# Substitutions in a nanobody against a bacterial HPt domain

The nanobody covers a mostly helical surface of a bacterial HPt domain-containing protein, where aliphatic and aromatic side chains lie among small residues and polar or acidic groups.

Target sequence: MNALKWDREFAMEQAADDRELLQELLTIFKDSLQADVLLIEQGLEEESPSKVCSAAHSIKGASASLGIMGIKELALIIEEESRAGGLETARLKLPELQSLLHQVQNL

Starting nanobody: EVQLVESGGGLVQPGRSLTLSCAASGFTLSSYITGWYRQAPGKQRELVAAILTRTVSYADSVKGRFTISRDNAKNSIYLQMNSLRPEDTALYYCAAWVFDPSFRNYWGQGTQVTVSS

Predicted structure:
């Protein structure tokens, strides 16, 4: 169905039913997500679980802010494993995260 | 538990400035989109300013006059309001966009800003 699992009603309510303001909040999110996905890529190249964890934590909070639950759930899994020092989930899930980032650009 | 506490409102003359503060407890502000709403009598609530990480967004009506900032050590956000106008009169609410069963749709009681001669 919808891999993003976006709760549009929650997002519009938080923007006071103002579509233009919702687009501004989405712009904040898109910029943050692009930067943090790059940090995950760099953390994987550097073999740094702490860098991956920090970026995943930020993605989780940002996506939760707008009710984009598909990204939040993926970020949570990556955050939990990387907090424990593991990088395998982040490596396996990075393509899915990049696909979701692509989909977010159409919002 | 989770609380957002606004302060700094008051009665001021047109052209003056005010700083609003919002202190959060029970969650970390810097992880979420946070900001300020306002609601004037008889009008719909409008989002005034929002911040995430280093990215900010403002309503067109306040751009250039209002500045949002965050102090992570105090888990607080601020709204510096300059060149205040009568149309800025409203109840101002701090908000955090947290989609979690425990934290959904949190904002406080608000702080009143009245701009009048």
């Amino acid at each position: 169905m919808n891999a993003l699992k976006w709760d549009r009603e929650f997002a519009m309510e938080q923007a006071a039913d103002d579509r233009e303001l919702l687009q501004e909040l989405l712009t904040i999110f898109k910029d943050s997500l692009q930067a943090d996905v790059l940090l995950i890529e760099q953390g994987l190249e550097e073999e740094s679980p702490s860098k991956v964890c920090s970026a995943a934590h930020s993605i989780k909070g940002a996506s939760a802010s707008l009710g984009i639950m598909g990204i939040k759930e993926l970020a949570l899994i990556i955050e939990e494993e990387s907090r424990a020092g593991g990088l395998e989930t982040a490596r396996l899930k990075l393509p899915e995260l990049q696909s979701l980032l692509h989909q977010v650009q159409n919002l | 538990e989770v609380q957002l506490v606004e302060s700094g409102g008051g009665l001021v003359q047109p052209g003056r400035s005010l700083t609003l503060s919002c202190a959060a407890s029970g969650f970390t502000l810097s992880s979420y989109i946070t900001g300020w709403y306002r609601q004037a009598p008889g009008k719909q609530r409008e989002l005034v300013a929002a911040i995430l990480t280093r990215t900010v967004s403002y309503a067109d009506s306040v751009k250039g006059r209002f500045t949002i900032s965050r102090d992570n050590a105090k888990n607080s956000i601020y709204l510096q309001m300059n060149s205040l106008r009568p149309e800025d009169t409203a109840l101002y609410y701090c908000a955090a966009w947290v989609f979690d069963p425990s934290f959904r749709n949190y904002w406080g009681q608000g702080t009143q800003v009245t701009v009048s001669s």

All structures and binding changes are computed from predicted interfaces, and none is measured. Numbering is sequential along each chain and follows no antibody scheme.

In the starting complex, binder CDR1 meets target L25 and residues between H57 and L66, while CDR2 lies over target E24 and I28. CDR3 reaches target D7, F10, Q14, A64, S65 and M69, and the framework also makes contact. Every substitution is on the binder, and each mutant is compared with the current lead, the best design so far.

## T53H

T53 in CDR2 only grazes target S32. With histidine here, predicted affinity decreases, and the starting design remains the lead. H53 rests against target S58, but binder W97 loses a backbone hydrogen bond to target S65, and binder R104 loses its salt bridge. These distant losses may outweigh the local gain in this background.

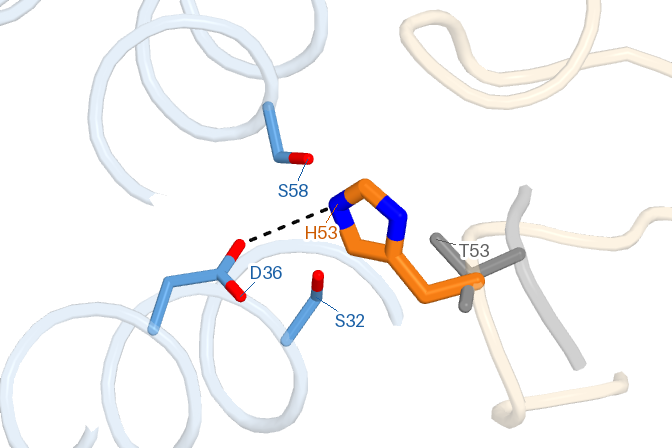
T53H near target S32, D36 and S58, with the old side chain gray, the new one orange and target residues blue. Dashes in these pictures mark polar contacts in a single prediction; only those that persist from model to model count as bonds in the text.

## R104L

R104 in CDR3 forms a salt bridge with target D7. Placing leucine here shifts predicted binding favorably, and R104L is carried forward. L104 makes no lasting contact, but binder R45 gains a hydrogen bond to the target E13 backbone, and binder L47 and A50 meet target A15 and L25, respectively. Some CDR1 and W97 contacts lapse. The gain probably reflects how the whole binder settles.

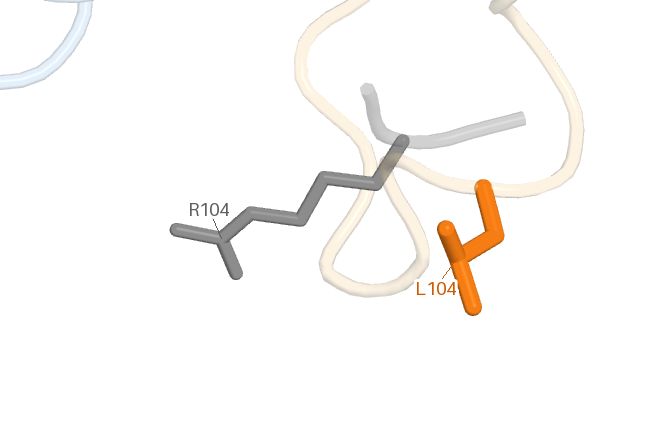
R104L, with the old binder laid onto the new pose and no target residue close enough to draw.

## S31D

S31 in CDR1 lightly brushes target H57, G61 and A62. The aspartate mutant is predicted to bind far more loosely and is set aside. The new residue makes equally faint contact, while the binder shifts and its Y37 loses target Q14 and A16. A carboxylate without a firm partner may be costly in this pose.

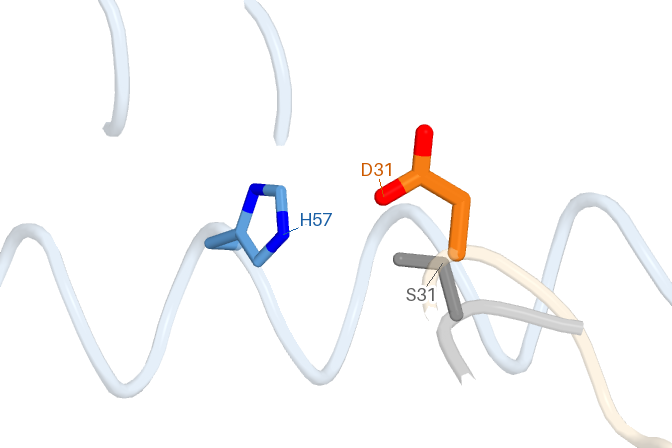
S31D beside target H57.

## S57R

S57 in CDR2 touches target L21 and hydrogen-bonds to target E24. Arginine leaves the modelled hold on the target much looser, so serine stays. R57 reaches target I28 and forms a salt bridge with target D31, but the binder moves, losing hydrogen bonds from I33 to target S65 and from Y37 to target Q14. Accommodating the long side chain seems to cost more than the salt bridge returns.

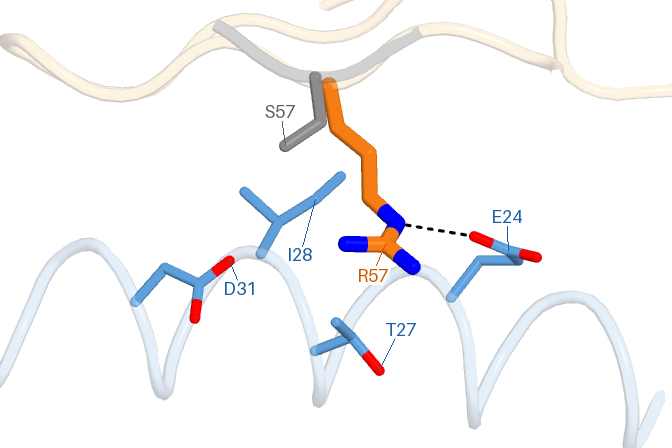
S57R with target E24, T27, I28 and D31, the old binder laid onto the new pose.

## W97L

W97 in CDR3 sits against target Q14, A15, L22, L25, S65 and L66, and its backbone hydrogen-bonds to S65. Leucine is a heavy loser for predicted binding and is not kept. No reliable pose emerges, which suggests that the smaller side chain cannot replace the broad indole ring.

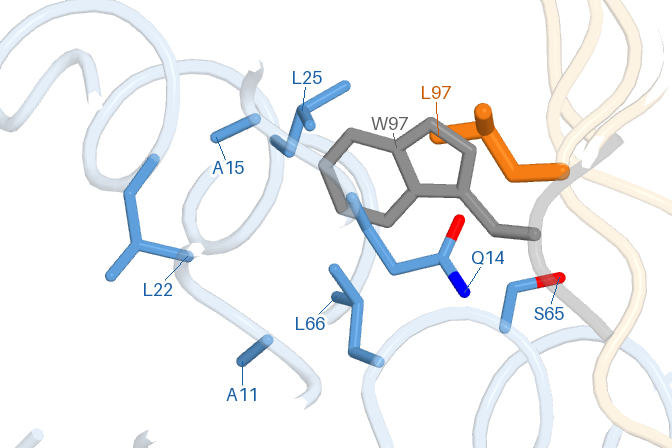
W97L among target A11, Q14, A15, L22, L25, S65 and L66.

## S57Y

Tyrosine replaces binder S57, the partner of target L21 and E24. Predicted affinity falls far below that of the current lead, which stands. Y57 still touches L21 but lacks the hydrogen bond to E24, and framework contacts with target E13, A15 and A16 disappear. Like arginine, the ring may be too large for this site.

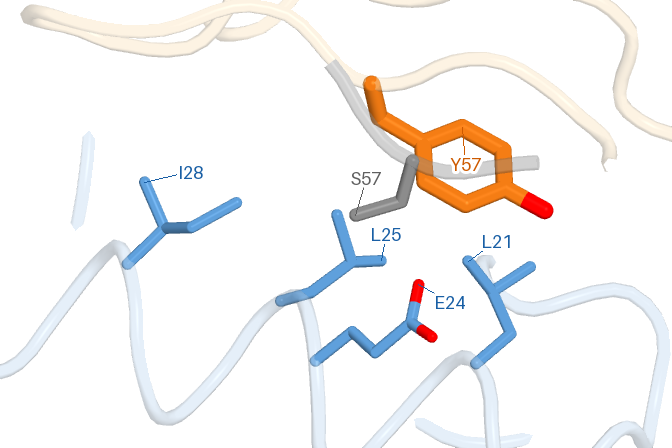
S57Y with target L21, E24, L25 and I28.

## W97Y

Tyrosine takes the place of binder W97, which spans the target from Q14 and A15 to S65 and L66. The substitution shifts predicted binding very unfavorably, and tryptophan is retained. The mutant cannot be placed on the target with confidence. Aromatic character alone appears insufficient, and the size and shape of tryptophan probably matter.

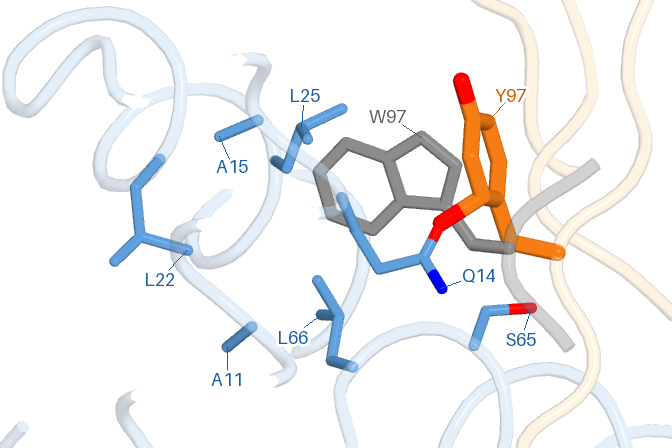
W97Y among target A11, Q14, A15, L22, L25, S65 and L66.

## T55S

T55 in CDR2 lies against target I28. The serine mutant is predicted to bind more tightly and becomes the lead, alongside R104L. S55 keeps the I28 contact, and the only other change is that binder S57 leaves target L21. The methyl group seems dispensable, but the contacts do not explain the improvement.

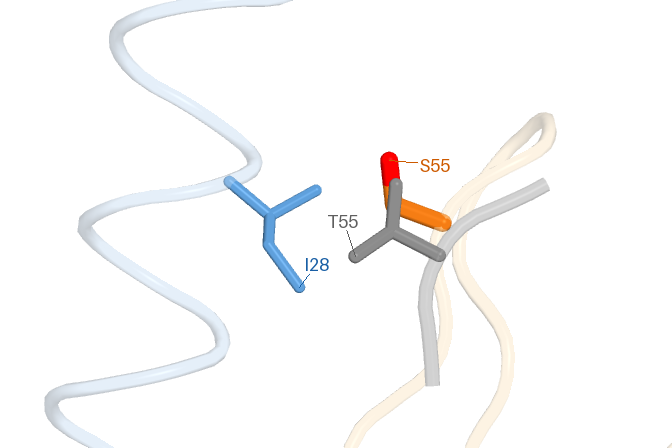
T55S beside target I28.

## F99N

F99 in CDR3 nestles against target D7, F10 and M69. Asparagine leaves the computed hold far looser and is rejected. The mutant has no dependable pose. A small polar amide is probably a poor partner for the target's phenylalanine and methionine.

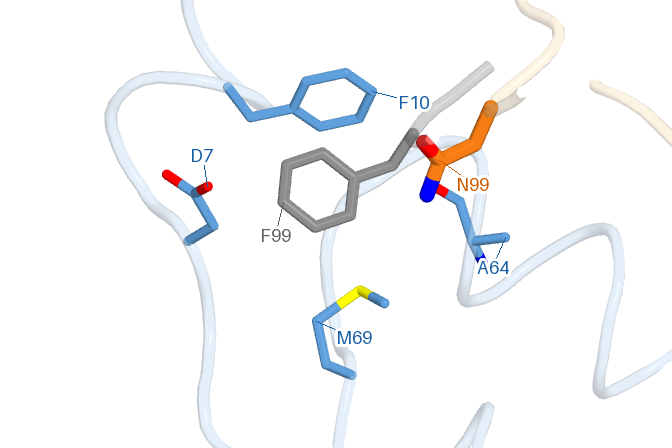
F99N with target D7, F10, A64 and M69.

## F99G

Glycine removes the binder F99 side chain that meets target D7, F10 and M69. In predicted binding, it loses to the current lead by a wide margin. G99 only skims target F10, Q14, A64 and S65, and binder Y37 and A50 lose packing. Two regained CDR1 contacts apparently cannot make up for the missing ring.

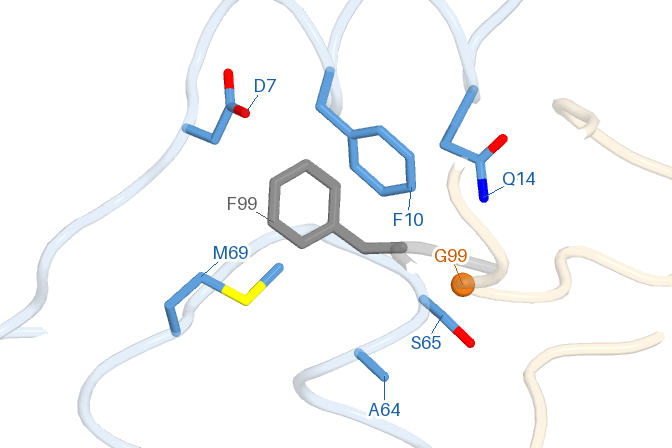
F99G with target D7, F10, Q14, A64, S65 and M69.

## F99T

Threonine puts a short, branched side chain where binder F99 contacts target D7, F10 and M69. Predicted affinity drops sharply, and phenylalanine stays. No trustworthy pose is available to inspect. Taken with asparagine and glycine, the result suggests that this patch needs a large nonpolar partner.

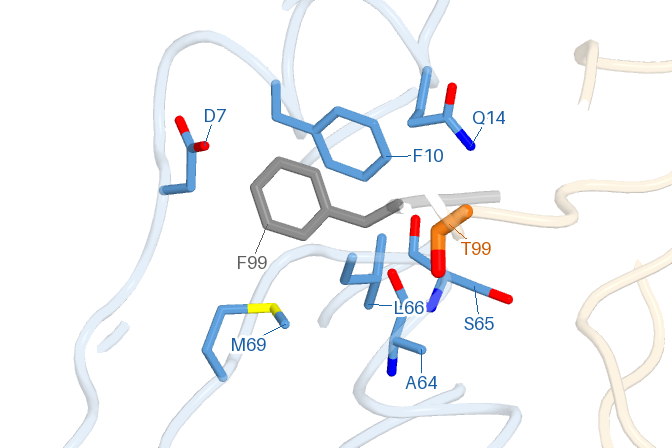
F99T with target D7, F10, Q14, A64, S65, L66 and M69.

## Y32I

Y32 in CDR1 has only marginal contact with target G61 and S65. Placed in the current lead, isoleucine shifts modelled binding strongly for the worse and is dropped. I32 presses on target G61, but the binder repositions and loses packing against target Q14, A15 and L25. The tyrosine may help shape the binding loops despite its sparse direct contact.

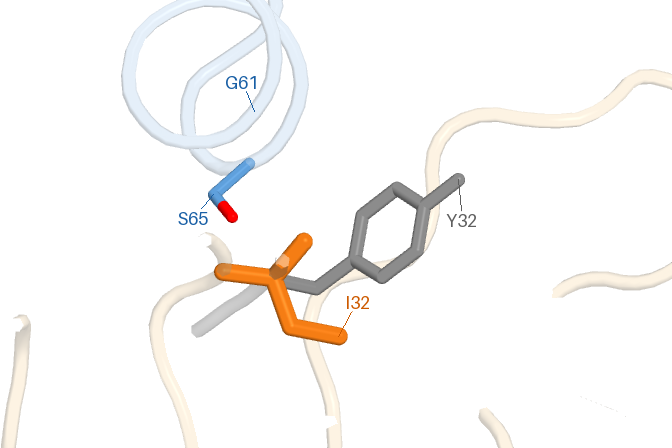
Y32I beside target G61 and S65.

## T53H

Binder T53 now makes glancing contact with target S32 and S58, in a lead carrying R104L and T55S. Here the histidine mutant is predicted to bind more tightly, and it is carried forward. H53 both packs against and hydrogen-bonds to target S58, while binder S31, Y32 and S57 regain contacts with target A62, G61 and L21. The same substitution set back the starting design, so its value likely depends on whether the surrounding pose lets the imidazole form that bond.

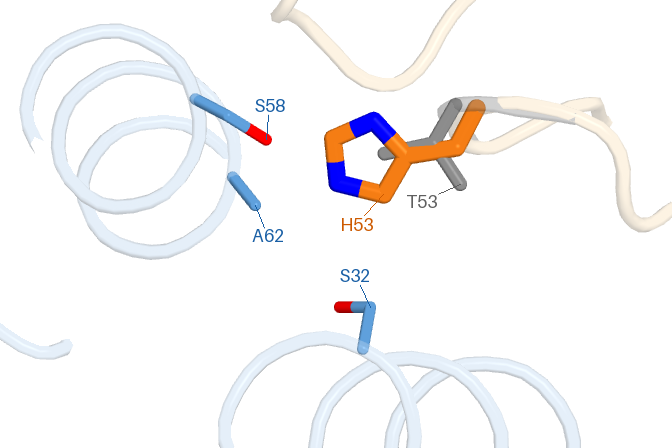
T53H with target S32, S58 and A62.

## W97L

Leucine is tested in the updated lead, where binder W97 still covers target Q14, A15, L22, L25, S65 and L66. It leaves the predicted hold much looser, and the lead is unchanged. This time there is a pose to read: L97 keeps target Q14, S65 and the backbone hydrogen bond, but misses A15 and all three leucines. That hydrophobic reach is probably the main contribution of tryptophan.

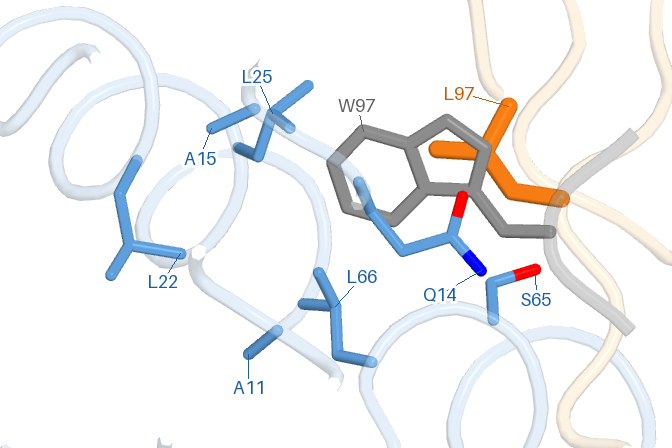
W97L with target A11, Q14, A15, L22, L25, S65 and L66.

## H53N

Binder H53 touches and hydrogen-bonds to target S58. Asparagine is roughly neutral for predicted binding, so histidine remains. N53 hydrogen-bonds to target S32 instead, and binder S31 gains contact with target H57. Either target serine seems an adequate partner.

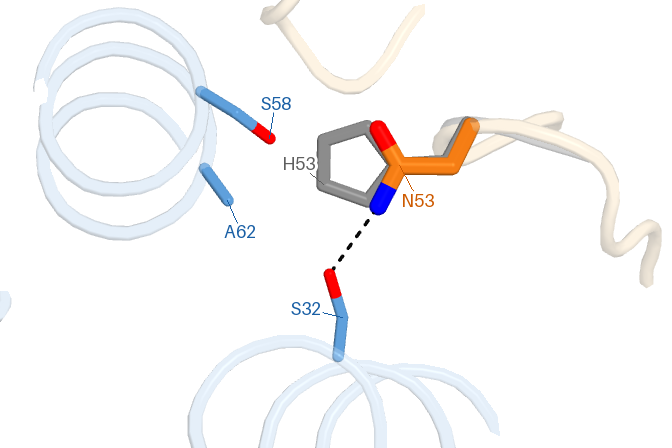
H53N with target S32, S58 and A62.

## A50L

A50 in CDR2 rests on target L25. With leucine, predicted affinity decreases relative to the current lead, and alanine is kept. L50 contacts target E24, L25 and I28, but the binder is displaced, breaking hydrogen bonds from I33 to target S65 and from Y37 to target Q14. The added bulk probably acts as a wedge.

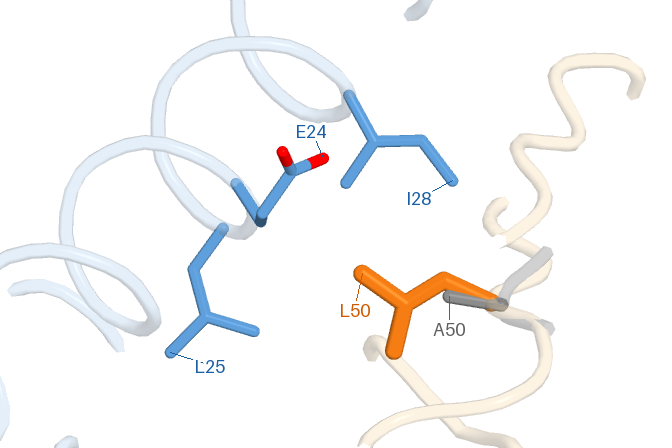
A50L with target E24, L25 and I28, the old binder laid onto the new pose.

## S31D and S57I

Binder S31 shares a backbone hydrogen bond with target A62, while binder S57 touches target L21 and E24 and hydrogen-bonds to the latter. Together, S31D and S57I shift predicted binding favorably, and both are carried forward. Binder D31 packs against and hydrogen-bonds to target H57. Binder I57 covers target L21 and L25, and binder A50 loses its contact with L25.

Aspartate plausibly suits the histidine, as compact isoleucine suits the leucines. Neither can take sole credit, because S57I is not tested alone and S31D alone fared much worse in an earlier lead.

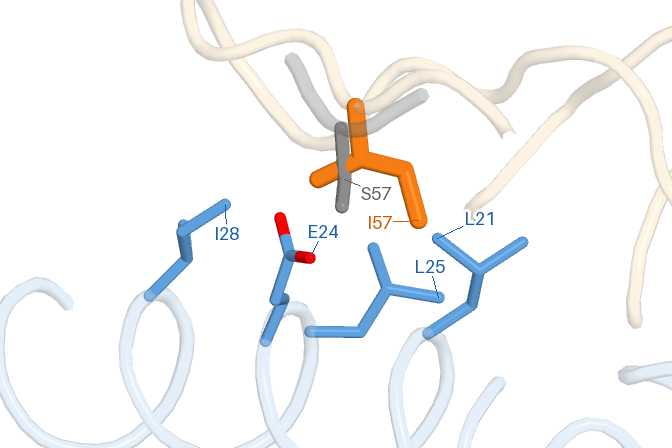
S57I with target L21, E24, L25 and I28.

## L52Y

L52 in CDR2 fits against target I28, F29 and A62. The tyrosine mutant is expected to bind more loosely and is not adopted. Y52 retains I28 and A62 and adds packing and a hydrogen bond at target S32, but gives up F29. The polar contact seems a poor trade for that hydrophobic fit.

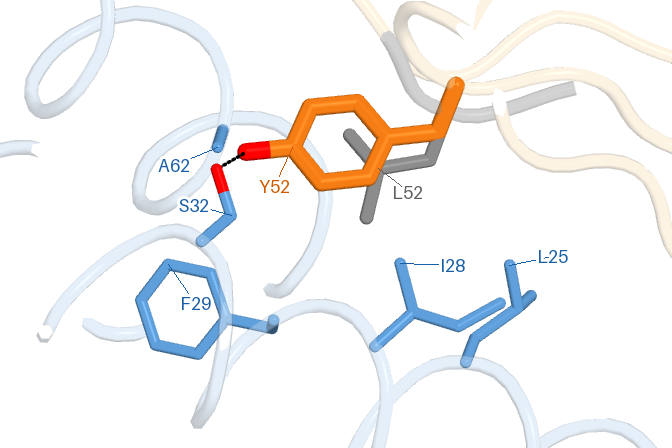
L52Y with target L25, I28, F29, S32 and A62.

## N105L

N105 in CDR3 has no persistent target contact in the current lead. Leucine leaves the predicted hold far looser, so asparagine stays. L105 also lacks a stable contact. Binder W97 loses target L22, while binder F99 gains contacts with target A64 and G67. These changes do not readily explain so large a loss, although asparagine may support the conformation of CDR3.

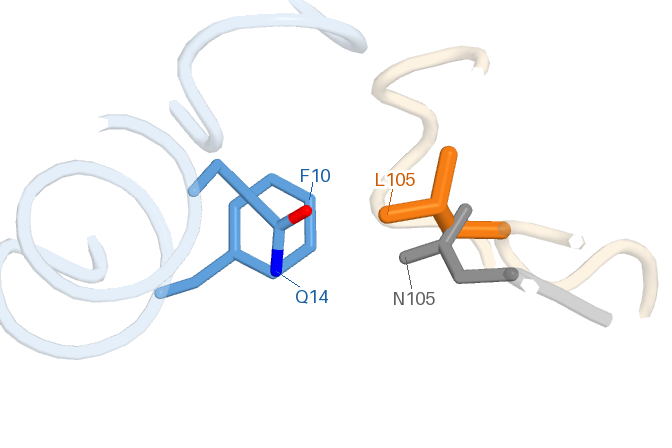
N105L near target F10 and Q14.

## The final design and what the target favors

The best design carries S31D, T53H, T55S, S57I and R104L. It is predicted to bind far better than the starting nanobody, and its interface is modelled with confidence.

Final sequence: EVQLVESGGGLVQPGRSLTLSCAASGFTLSDYITGWYRQAPGKQRELVAAILHRSVIYADSVKGRFTISRDNAKNSIYLQMNSLRPEDTALYYCAAWVFDPSFLNYWGQGTQVTVSS

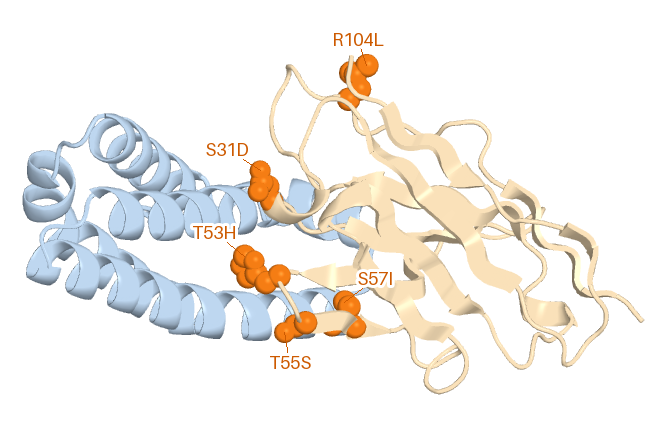
The final complex, with the target pale blue, the binder pale orange and side chains that differ from the start as orange spheres.

The predictions favor two large aromatic anchors in CDR3: W97 across target Q14, A15, L22, L25, S65 and L66, and F99 against target D7, F10 and M69. Around them, binder I33, L47, L52 and I57 supply medium-sized aliphatic side chains for the surface formed by target L21, L25, I28 and F29. Small residues are preferred at binder positions 50 and 55.

The favored polar contacts link the binder I33 backbone to target S65, and binder Y37 and R45 to the target backbone at Q14 and E13. In the later leads, binder position 53 accepts histidine or asparagine as a partner for a target serine. Aspartate at binder position 31 engages target H57, but is favored only in the background that includes H53 and I57. Leucine is preferred to arginine at binder position 104.

The predictions argue against shrinking either anchor, placing arginine or tyrosine at binder position 57, or adding bulk at 50 or 52. They also favor keeping binder Y32 and N105 despite their limited contacts. A new salt bridge or extra packing is best avoided when it pulls the binder away from target Q14 and S65.